# Binding a Loop-Rich Site on a Bacterial Metal-Binding Protein

The target, a metal-binding protein from Pseudomonadota (possibly one domain of it), presents a chemically mixed site built largely from loops. Methionines, a leucine and a tyrosine lie among cysteines, acidic side chains and exposed backbone. A binder must cover the nonpolar surface without leaving buried polar groups unpaired. Every complex described here is a model, and every binding outcome is a prediction drawn from such models, not a measurement.

Target sequence: MKTMITTLFAALAGLQALAEPTPIDVYKTSTCGCCTAWMSHLGEEGFAPNGRDVEYDALTRFKQHSGVTPSLASCHTARIAGYVIEGHVPAQDIRRLLETRPEAIGLAVPQMPLGSPGMEMGDSRDAFDVLLIRADGSSEVFASYPAN

Starting binder sequence: DDLKEELKKFMKDYHKFMMKKFRFLIKVNKKNRKEALKMMIQFQDKYEHFMNKLEELPEDDEEGMEELMERMQFQMNFMEEQMKFFMYKALKKR

In silico complex, binder last:
Amino acid sequence: MKTMITTLFAALAGLQALAEPTPIDVYKTSTCGCCTAWMSHLGEEGFAPNGRDVEYDALTRFKQHSGVTPSLASCHTARIAGYVIEGHVPAQDIRRLLETRPEAIGLAVPQMPLGSPGMEMGDSRDAFDVLLIRADGSSEVFASYPAN
Amino acid sequence: DDLKEELKKFMKDYHKFMMKKFRFLIKVNKKNRKEALKMMIQFQDKYEHFMNKLEELPEDDEEGMEELMERMQFQMNFMEEQMKFFMYKALKKR
């Protein structure tokens, strides 16, 4: 029939490929179960998590080099669009970070709060904050999640 | 003895064990003593939250207790790896 129809289908396929999930590199140890659960949350929310297994000492040095102090640290460290995402950060807060593009290192949820993404326990939730990490190492509250 | 009391006893013994380790880490970690103290405070806060959650569970909710302990296990593994790393750094003089 028409070569233009074939070209149009290829263009539509290219547009569909441009709508692919947003990639995010997740550095973790090979045995981190809550890390894998968090990555599943991101996948359901339109990201393309890519797990990168590293040894614990290397991960810890990477955190420190990235501006993540021990008091901010969690079980995994991710990178997206030049930002660091430390720990069980809800996907909606990652979206807001990428929409607003503040001058910052990234986001952190210290430790593994109960009920945070990847740490679900029924409807139970500890209160936790998502922190914005500034270039000078200070932090501020970016979002707050009340306890259940 | 029921499961809740067994888990409380385990967590109290674990808390005592970890607090001894933190006190030693703070004693020997001259360069990063304030950060080691922050880690101990984080551990204490997490312990209190888990003990409160455990106390709130019904006596016969074994599935809830097991799920809570699984989540605490992730936390315990992370805190122990953090401790090992900072202990190694503190004992490696220079």

The binder, a 94-residue minibinder, faces the site with its second and third helices. Each design adds substitutions to the best design so far, initially the starting sequence, and is compared with it.

## 1. L68F/M79I/E81L

On helix 3, binder L68 rests against target M121, M79 grazes target Q111, and E81 lies on target Y56. Predicted binding after L68F/M79I/E81L is weaker. The variant has no reliable modelled position, so its contacts are unknown. A rigid ring at 68 or a branched side chain at 79 may fit poorly.

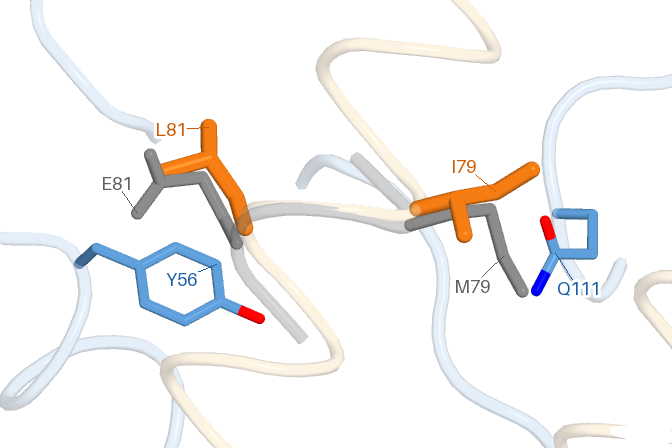
E81L and M79I laid onto the earlier pose near target Y56 and Q111, with old side chains gray, new ones orange and target residues blue. The close-ups each come from a single predicted structure, whose polar contacts are dashed; only those that persist from model to model count as bonds in the text.

## 2. E67Q/R71G/F78Y

Binder E67 touches target M121. R71 covers target L114 and M119 and hydrogen-bonds to the M119 and E120 backbone, while F78 sits among target A73, S74, C75, Q111 and M112. Under E67Q/R71G/F78Y, interaction is predicted to be strongly disfavoured. No dependable complex emerges. Glycine cannot supply arginine's side-chain bonds, and tyrosine may bury an unpaired hydroxyl.

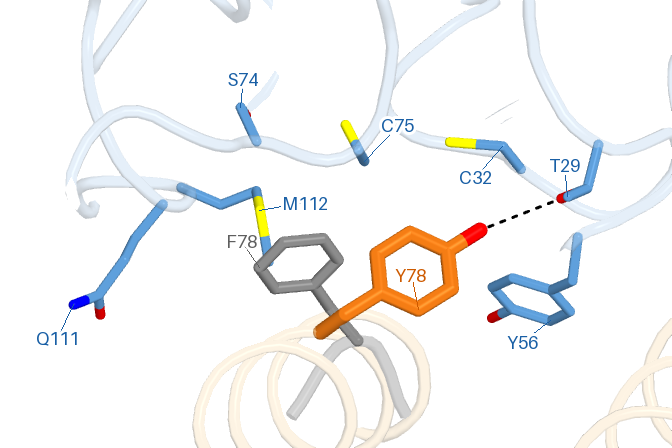
F78Y among target residues including C75, Q111 and M112.

## 3. F50Y/L68R

Binder F50, on helix 2, contacts target L114, and L68 contacts target M121. It would seem that F50Y/L68R leaves predicted affinity much lower. The placement is uncertain, but both substitutions bring polar groups to nonpolar partners, a plausible cost.

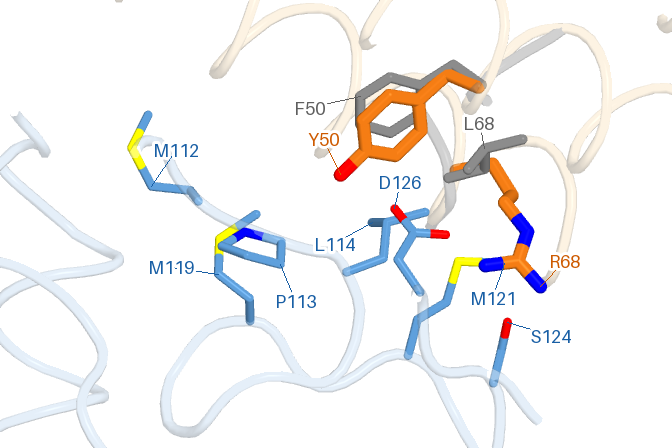
L68R and F50Y laid onto the earlier pose near target L114 and M121.

## 4. K46R/N52K/F74W

Binder K46 forms a salt bridge with target D126, N52 has no lasting partner, and F74 lies against target G33, C34 and M119. The modelled affinity of K46R/N52K/F74W, compared with the best design so far, is far lower. Its arrangement is unresolved. Since arginine preserves the charge at 46, crowding by tryptophan is the likelier suspect.

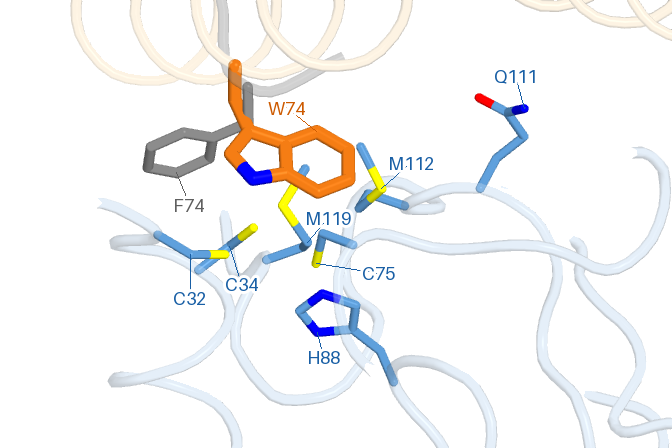
F74W laid onto the earlier pose near target C32, C34 and M119.

## 5. K53I/Q75R/Q82E

Binder K53 hydrogen-bonds to target S124, Q75 to the target M112 backbone, and Q82 to target Y56 and the P70 backbone. With K53I/Q75R/Q82E, the predicted outcome is a steep decline. The model cannot settle the complex. Isoleucine and glutamate both lack the side-chain donors they replace, which may leave target acceptors unpaired.

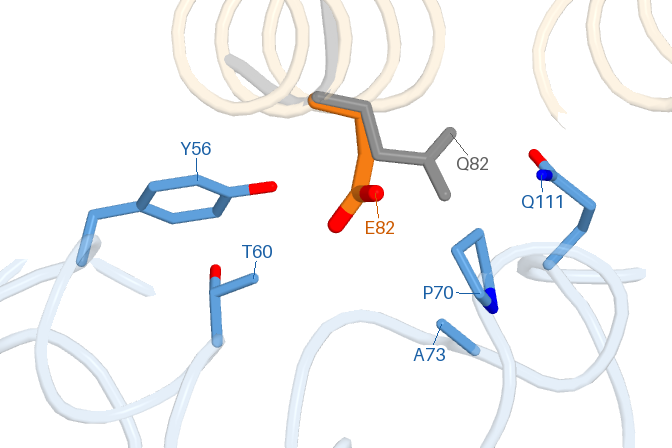
Q82E laid onto the earlier pose near target Y56, P70 and A73.

## 6. E67M/R71G/K89E

Binder E67 meets target M121, R71 bonds to the target loop at M119 and E120, and K89 brushes target Q64. For predicted binding, E67M/R71G/K89E is very harmful. No trustworthy geometry results. R71G recurs from design 2, suggesting that the loop needs a side chain opposite it.

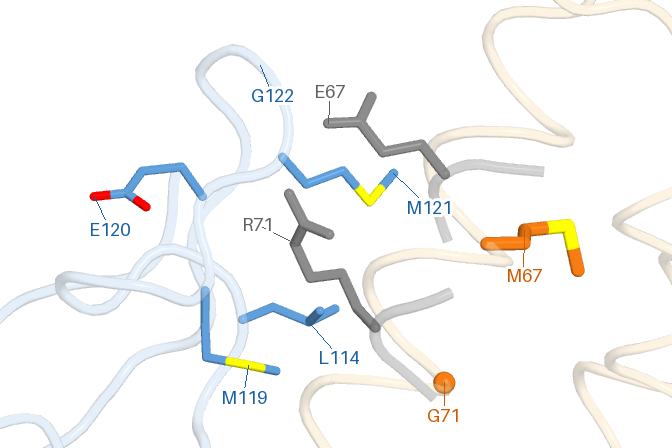
R71G and E67M laid onto the earlier pose near target M119, E120 and M121.

## 7. R71H/F74D/N77E

Binder R71 engages the target's M119 loop, F74 covers target G33, C34 and M119, and N77 has no steady partner. Predicted binding after R71H/F74D/N77E is stronger, and all three substitutions are carried forward.

H71 keeps both backbone hydrogen bonds and adds contact with target E120. D74 hydrogen-bonds to the backbone of target G33 and C34, and E77 to target T31, although helix 2 loses contacts with target P70 and S71. Backbone NH groups at the start of a helix, as here, commonly welcome a carboxylate. This may explain the gain, but no substitution is tested alone.

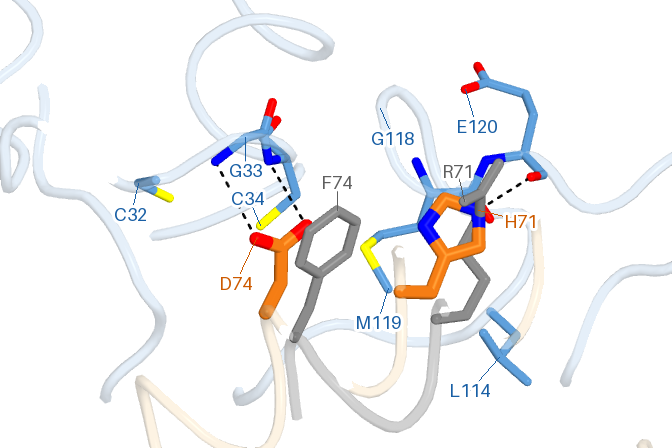
R71H and F74D beside target G33, C34, M119 and E120.

## 8. E35W/H71Y/E81S

Binder E35 now only skims target P70, H71 holds the target's M119 loop, and E81 touches target Y56. Under E35W/H71Y/E81S, interaction is expected to be heavily disfavoured. The binder cannot be placed with confidence. Tyrosine probably cannot reproduce histidine's bonding geometry, and serine offers Y56 little surface.

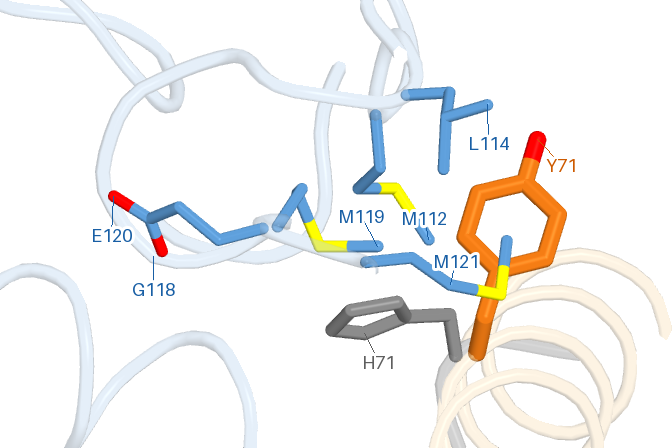
H71Y near target L114, M119 and E120.

## 9. E35H/D74S/E77Q

Binder E35 is marginal at target P70, whereas D74 bonds to target G33 and C34, and E77 to target T31. It would seem that E35H/D74S/E77Q leaves computed affinity lower. H35 finds no stable partner and Q77 retains the T31 bond, but S74 loses both backbone bonds. Serine, short and uncharged, appears a poor substitute for aspartate.

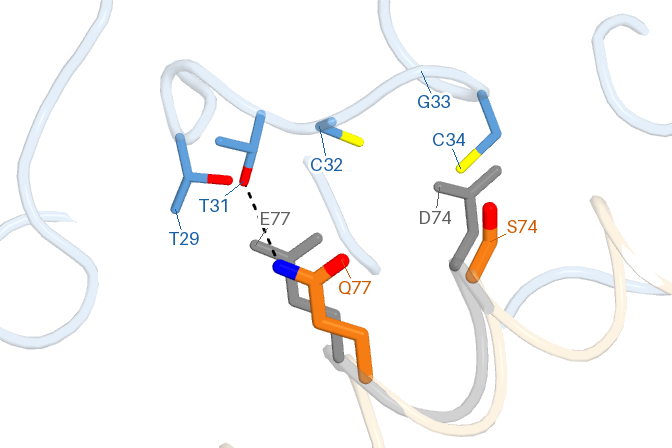
D74S and E77Q near target T31, G33 and C34.

## 10. H71F/D74E

Binder H71 and D74 both bond to target backbone, at M119/E120 and G33/C34 respectively. The predicted affinity of H71F/D74E is far below that of the best design so far. No credible pose is found. Phenylalanine lacks histidine's ring nitrogens, and glutamate may carry the charge too far.

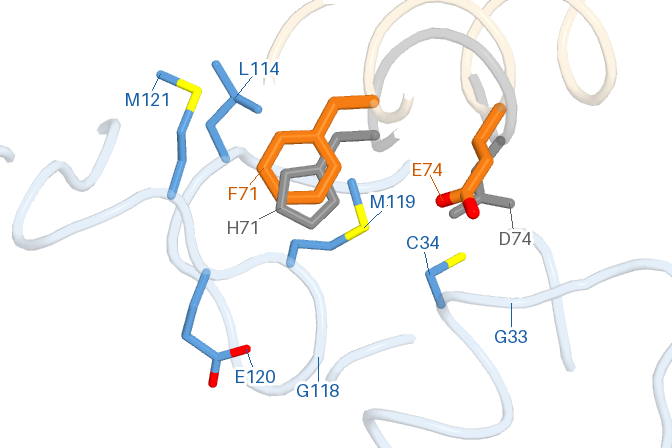
H71F and D74E near target G33, C34, M119 and E120.

## 11. H71L/E77V/F78Y

Binder H71 pairs with the target's M119 loop, E77 with target T31, and F78 nests against target A73, S74, C75 and M112. With H71L/E77V/F78Y, the expected outcome is a sharp decline. The contacts cannot be established. Two hydrogen-bonding side chains become hydrocarbons, and the hydroxyl at 78 may again be unwelcome.

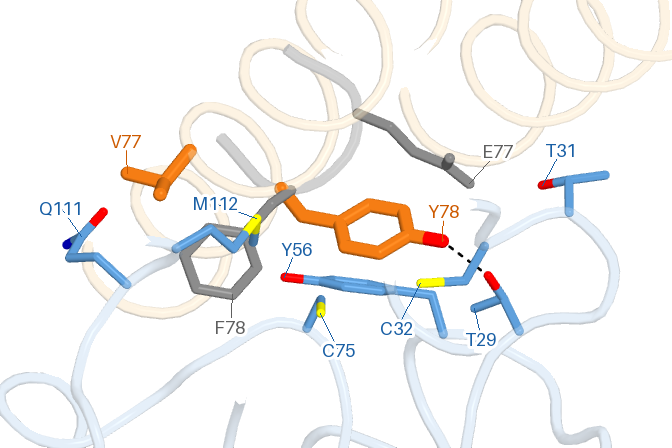
F78Y and E77V near target T31, C75 and M112.

## 12. E67T/E81L/F85H

Binder E67 contacts target M121, E81 target Y56, and F85 target T60. For predicted binding, E67T/E81L/F85H is highly beneficial, and this becomes the best design so far.

T67 and L81 keep the same partners. H85 touches target Y56 and T60 and hydrogen-bonds to target D57, while binder F78 also reaches Y56. Binder D74 loses its bond to target G33. The gain plausibly comes from enclosing Y56, pairing D57 and removing two negative charges opposite an acidic target. E81L also occurs in design 1, so either its companions or the background probably account for that loss.

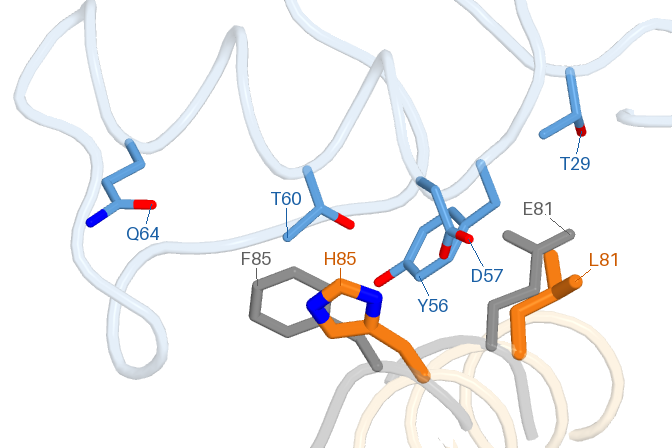
F85H and E81L beside target Y56, D57 and T60.

## 13. H49V/H71G/Q75V

Binder H49 hydrogen-bonds to target D126, H71 to the target M119 and E120 backbone, and Q75 to the target M112 backbone. Predicted binding after H49V/H71G/Q75V is much weaker. The model gives no firm orientation. None of the replacement side chains can hydrogen-bond, so three polar anchors presumably disappear together.

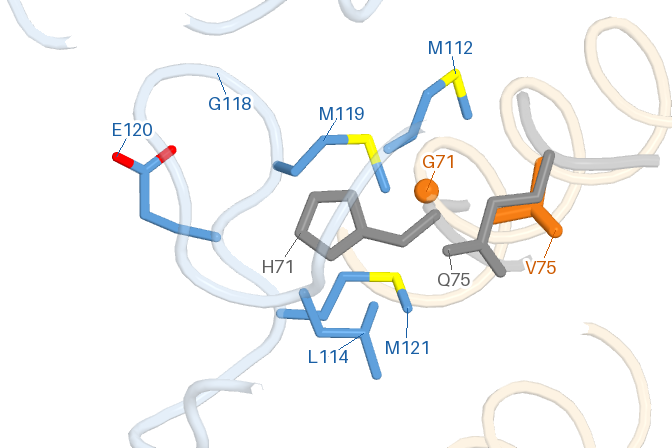
H71G and Q75V near target M112, M119 and E120.

## 14. H71K/Q82M

Binder H71 lies across target L114, M119 and M121 with its two backbone bonds, and Q82 only brushes target Y56 and Q111. Under H71K/Q82M, interaction is predicted to be markedly disfavoured.

K71 trades those bonds for one to the target G118 backbone. M82 gains contact with target P70 and A73, but the bond from binder H85 to target D57 is lost. Lysine's single amine may not span the loop as histidine or arginine can, though M82 could share responsibility.

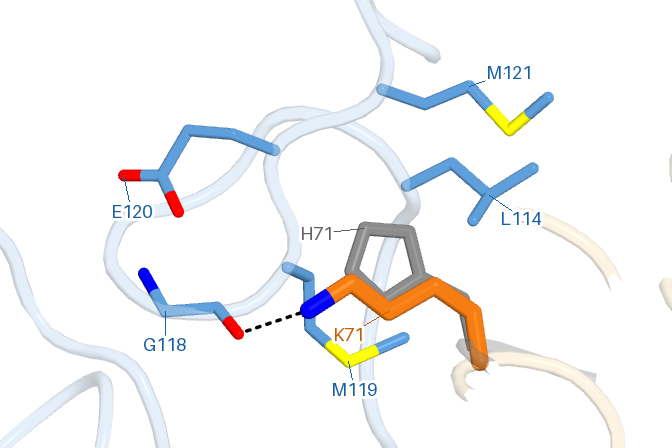
H71K near target G118, M119 and E120.

## 15. H49K/T67E/L81N

Binder H49 bonds to target D126, T67 touches target M121, and L81 rests on target Y56. It would seem that H49K/T67E/L81N leaves modelled affinity lower. K49 scarcely reaches D126. E67 and N81 keep their partners, but binder F78 and H85 leave Y56, and H85 loses target D57. New bonds to target G33 and T29 apparently do not compensate for this loosening.

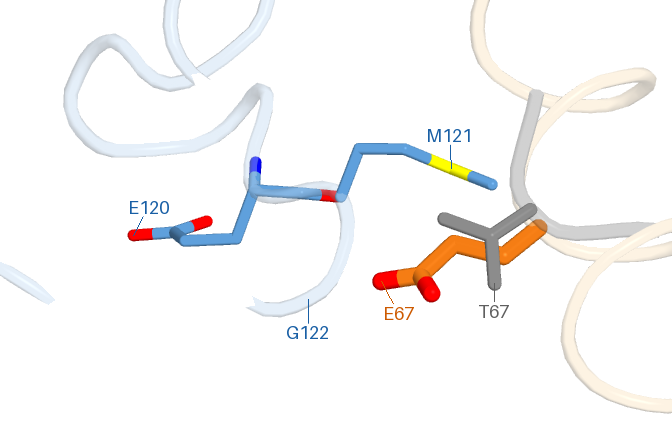
T67E near target E120, M121 and G122.

## 16. D13K/M51F

Neither binder D13, on helix 1, nor M51, on helix 2, has steady contact with the target. The predicted affinity of D13K/M51F is higher than that of the best design so far, and both substitutions are retained.

The new residues also stay off the interface, so direct contacts do not explain the gain. Elsewhere, binder F50 meets target L114 and D74 regains target G33, while Q75 loses its bond to target M112. Altered helix packing or a more positive charge might contribute.

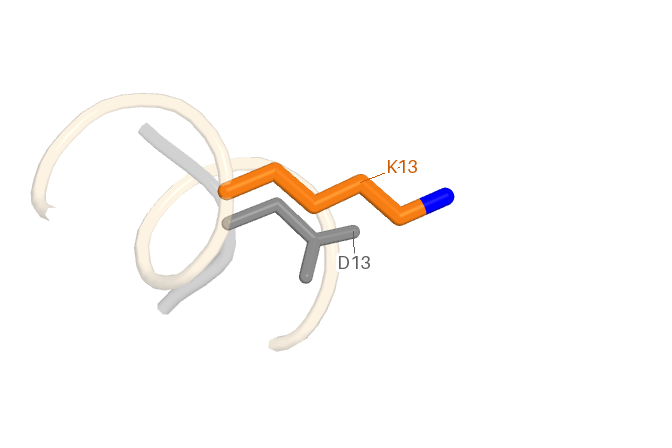
D13K, with no target residue close enough to be drawn.

## 17. H15E/K53V/Q75H

Binder H15 has no regular target contact. K53 touches target L114, hydrogen-bonds to S124 and forms a salt bridge with D126, while Q75 bonds to target Q111 and touches M112. With H15E/K53V/Q75H, the predicted outcome is a large decline.

E15 remains without a partner, V53 contacts only target M121, and H75 only M112. Binder K46 picks up the salt bridge, but contacts around target Y56 thin out. Losing the polar bonds at 53 and 75 is the likely cost.

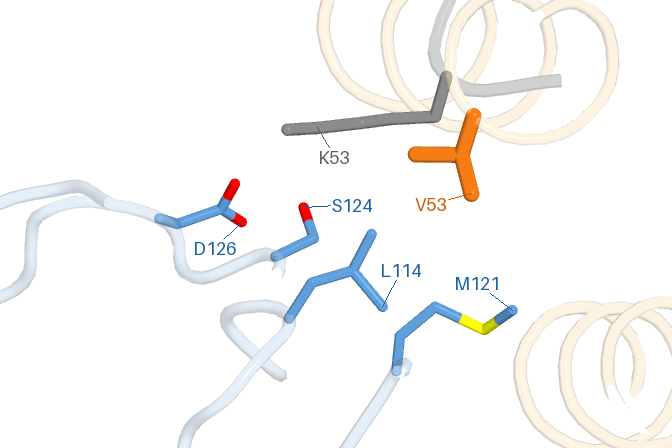
K53V near target L114, M121, S124 and D126.

## What the predictions favour

Design 16 is the best overall. It carries D13K/M51F/E67T/R71H/F74D/N77E/E81L/F85H, has a confidently modelled interface, and is predicted to bind far better than the starting design.

Final binder sequence: DDLKEELKKFMKKYHKFMMKKFRFLIKVNKKNRKEALKMMIQFQDKYEHFFNKLEELPEDDEEGMETLMEHMQDQMEFMELQMKHFMYKALKKR

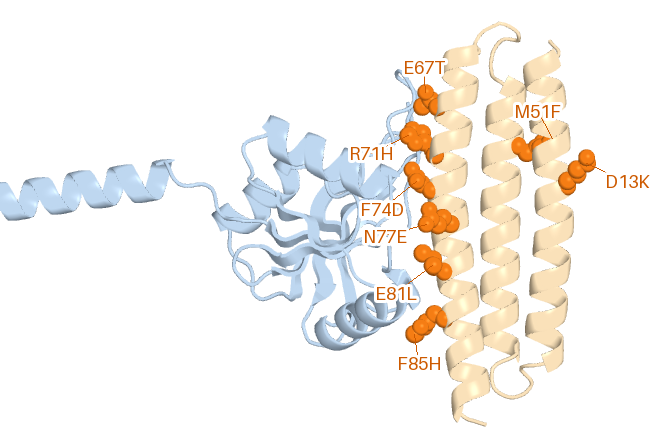
The final complex, with the target pale blue, the binder pale orange and side chains that differ from the start as orange spheres.

Because substitutions always come in groups, preferences at single positions remain inferences. The predictions favour a third helix that pairs target backbone through histidine at 71 (M119, E120) and aspartate at 74 (G33, C34), supported by glutamine at 75 (Q111) and glutamate at 77 (T31). Phenylalanine at 78, leucine at 81 and histidine at 85 enclose target Y56, with the histidine also bonding to D57. On helix 2, histidine at 49 and lysine at 53 answer target D126. Binder F50, T67 and L68 cover target L114 and M121.

The predictions disfavour glycine, lysine, leucine or larger rings at binder position 71; tryptophan, serine or glutamate at 74; tyrosine at 78; bulk or charge at 68; and replacing the hydrogen-bond donors at 49, 53 and 75. Above all, they favour side chains of matching length and polarity opposite the target's exposed backbone, with nonpolar packing alongside.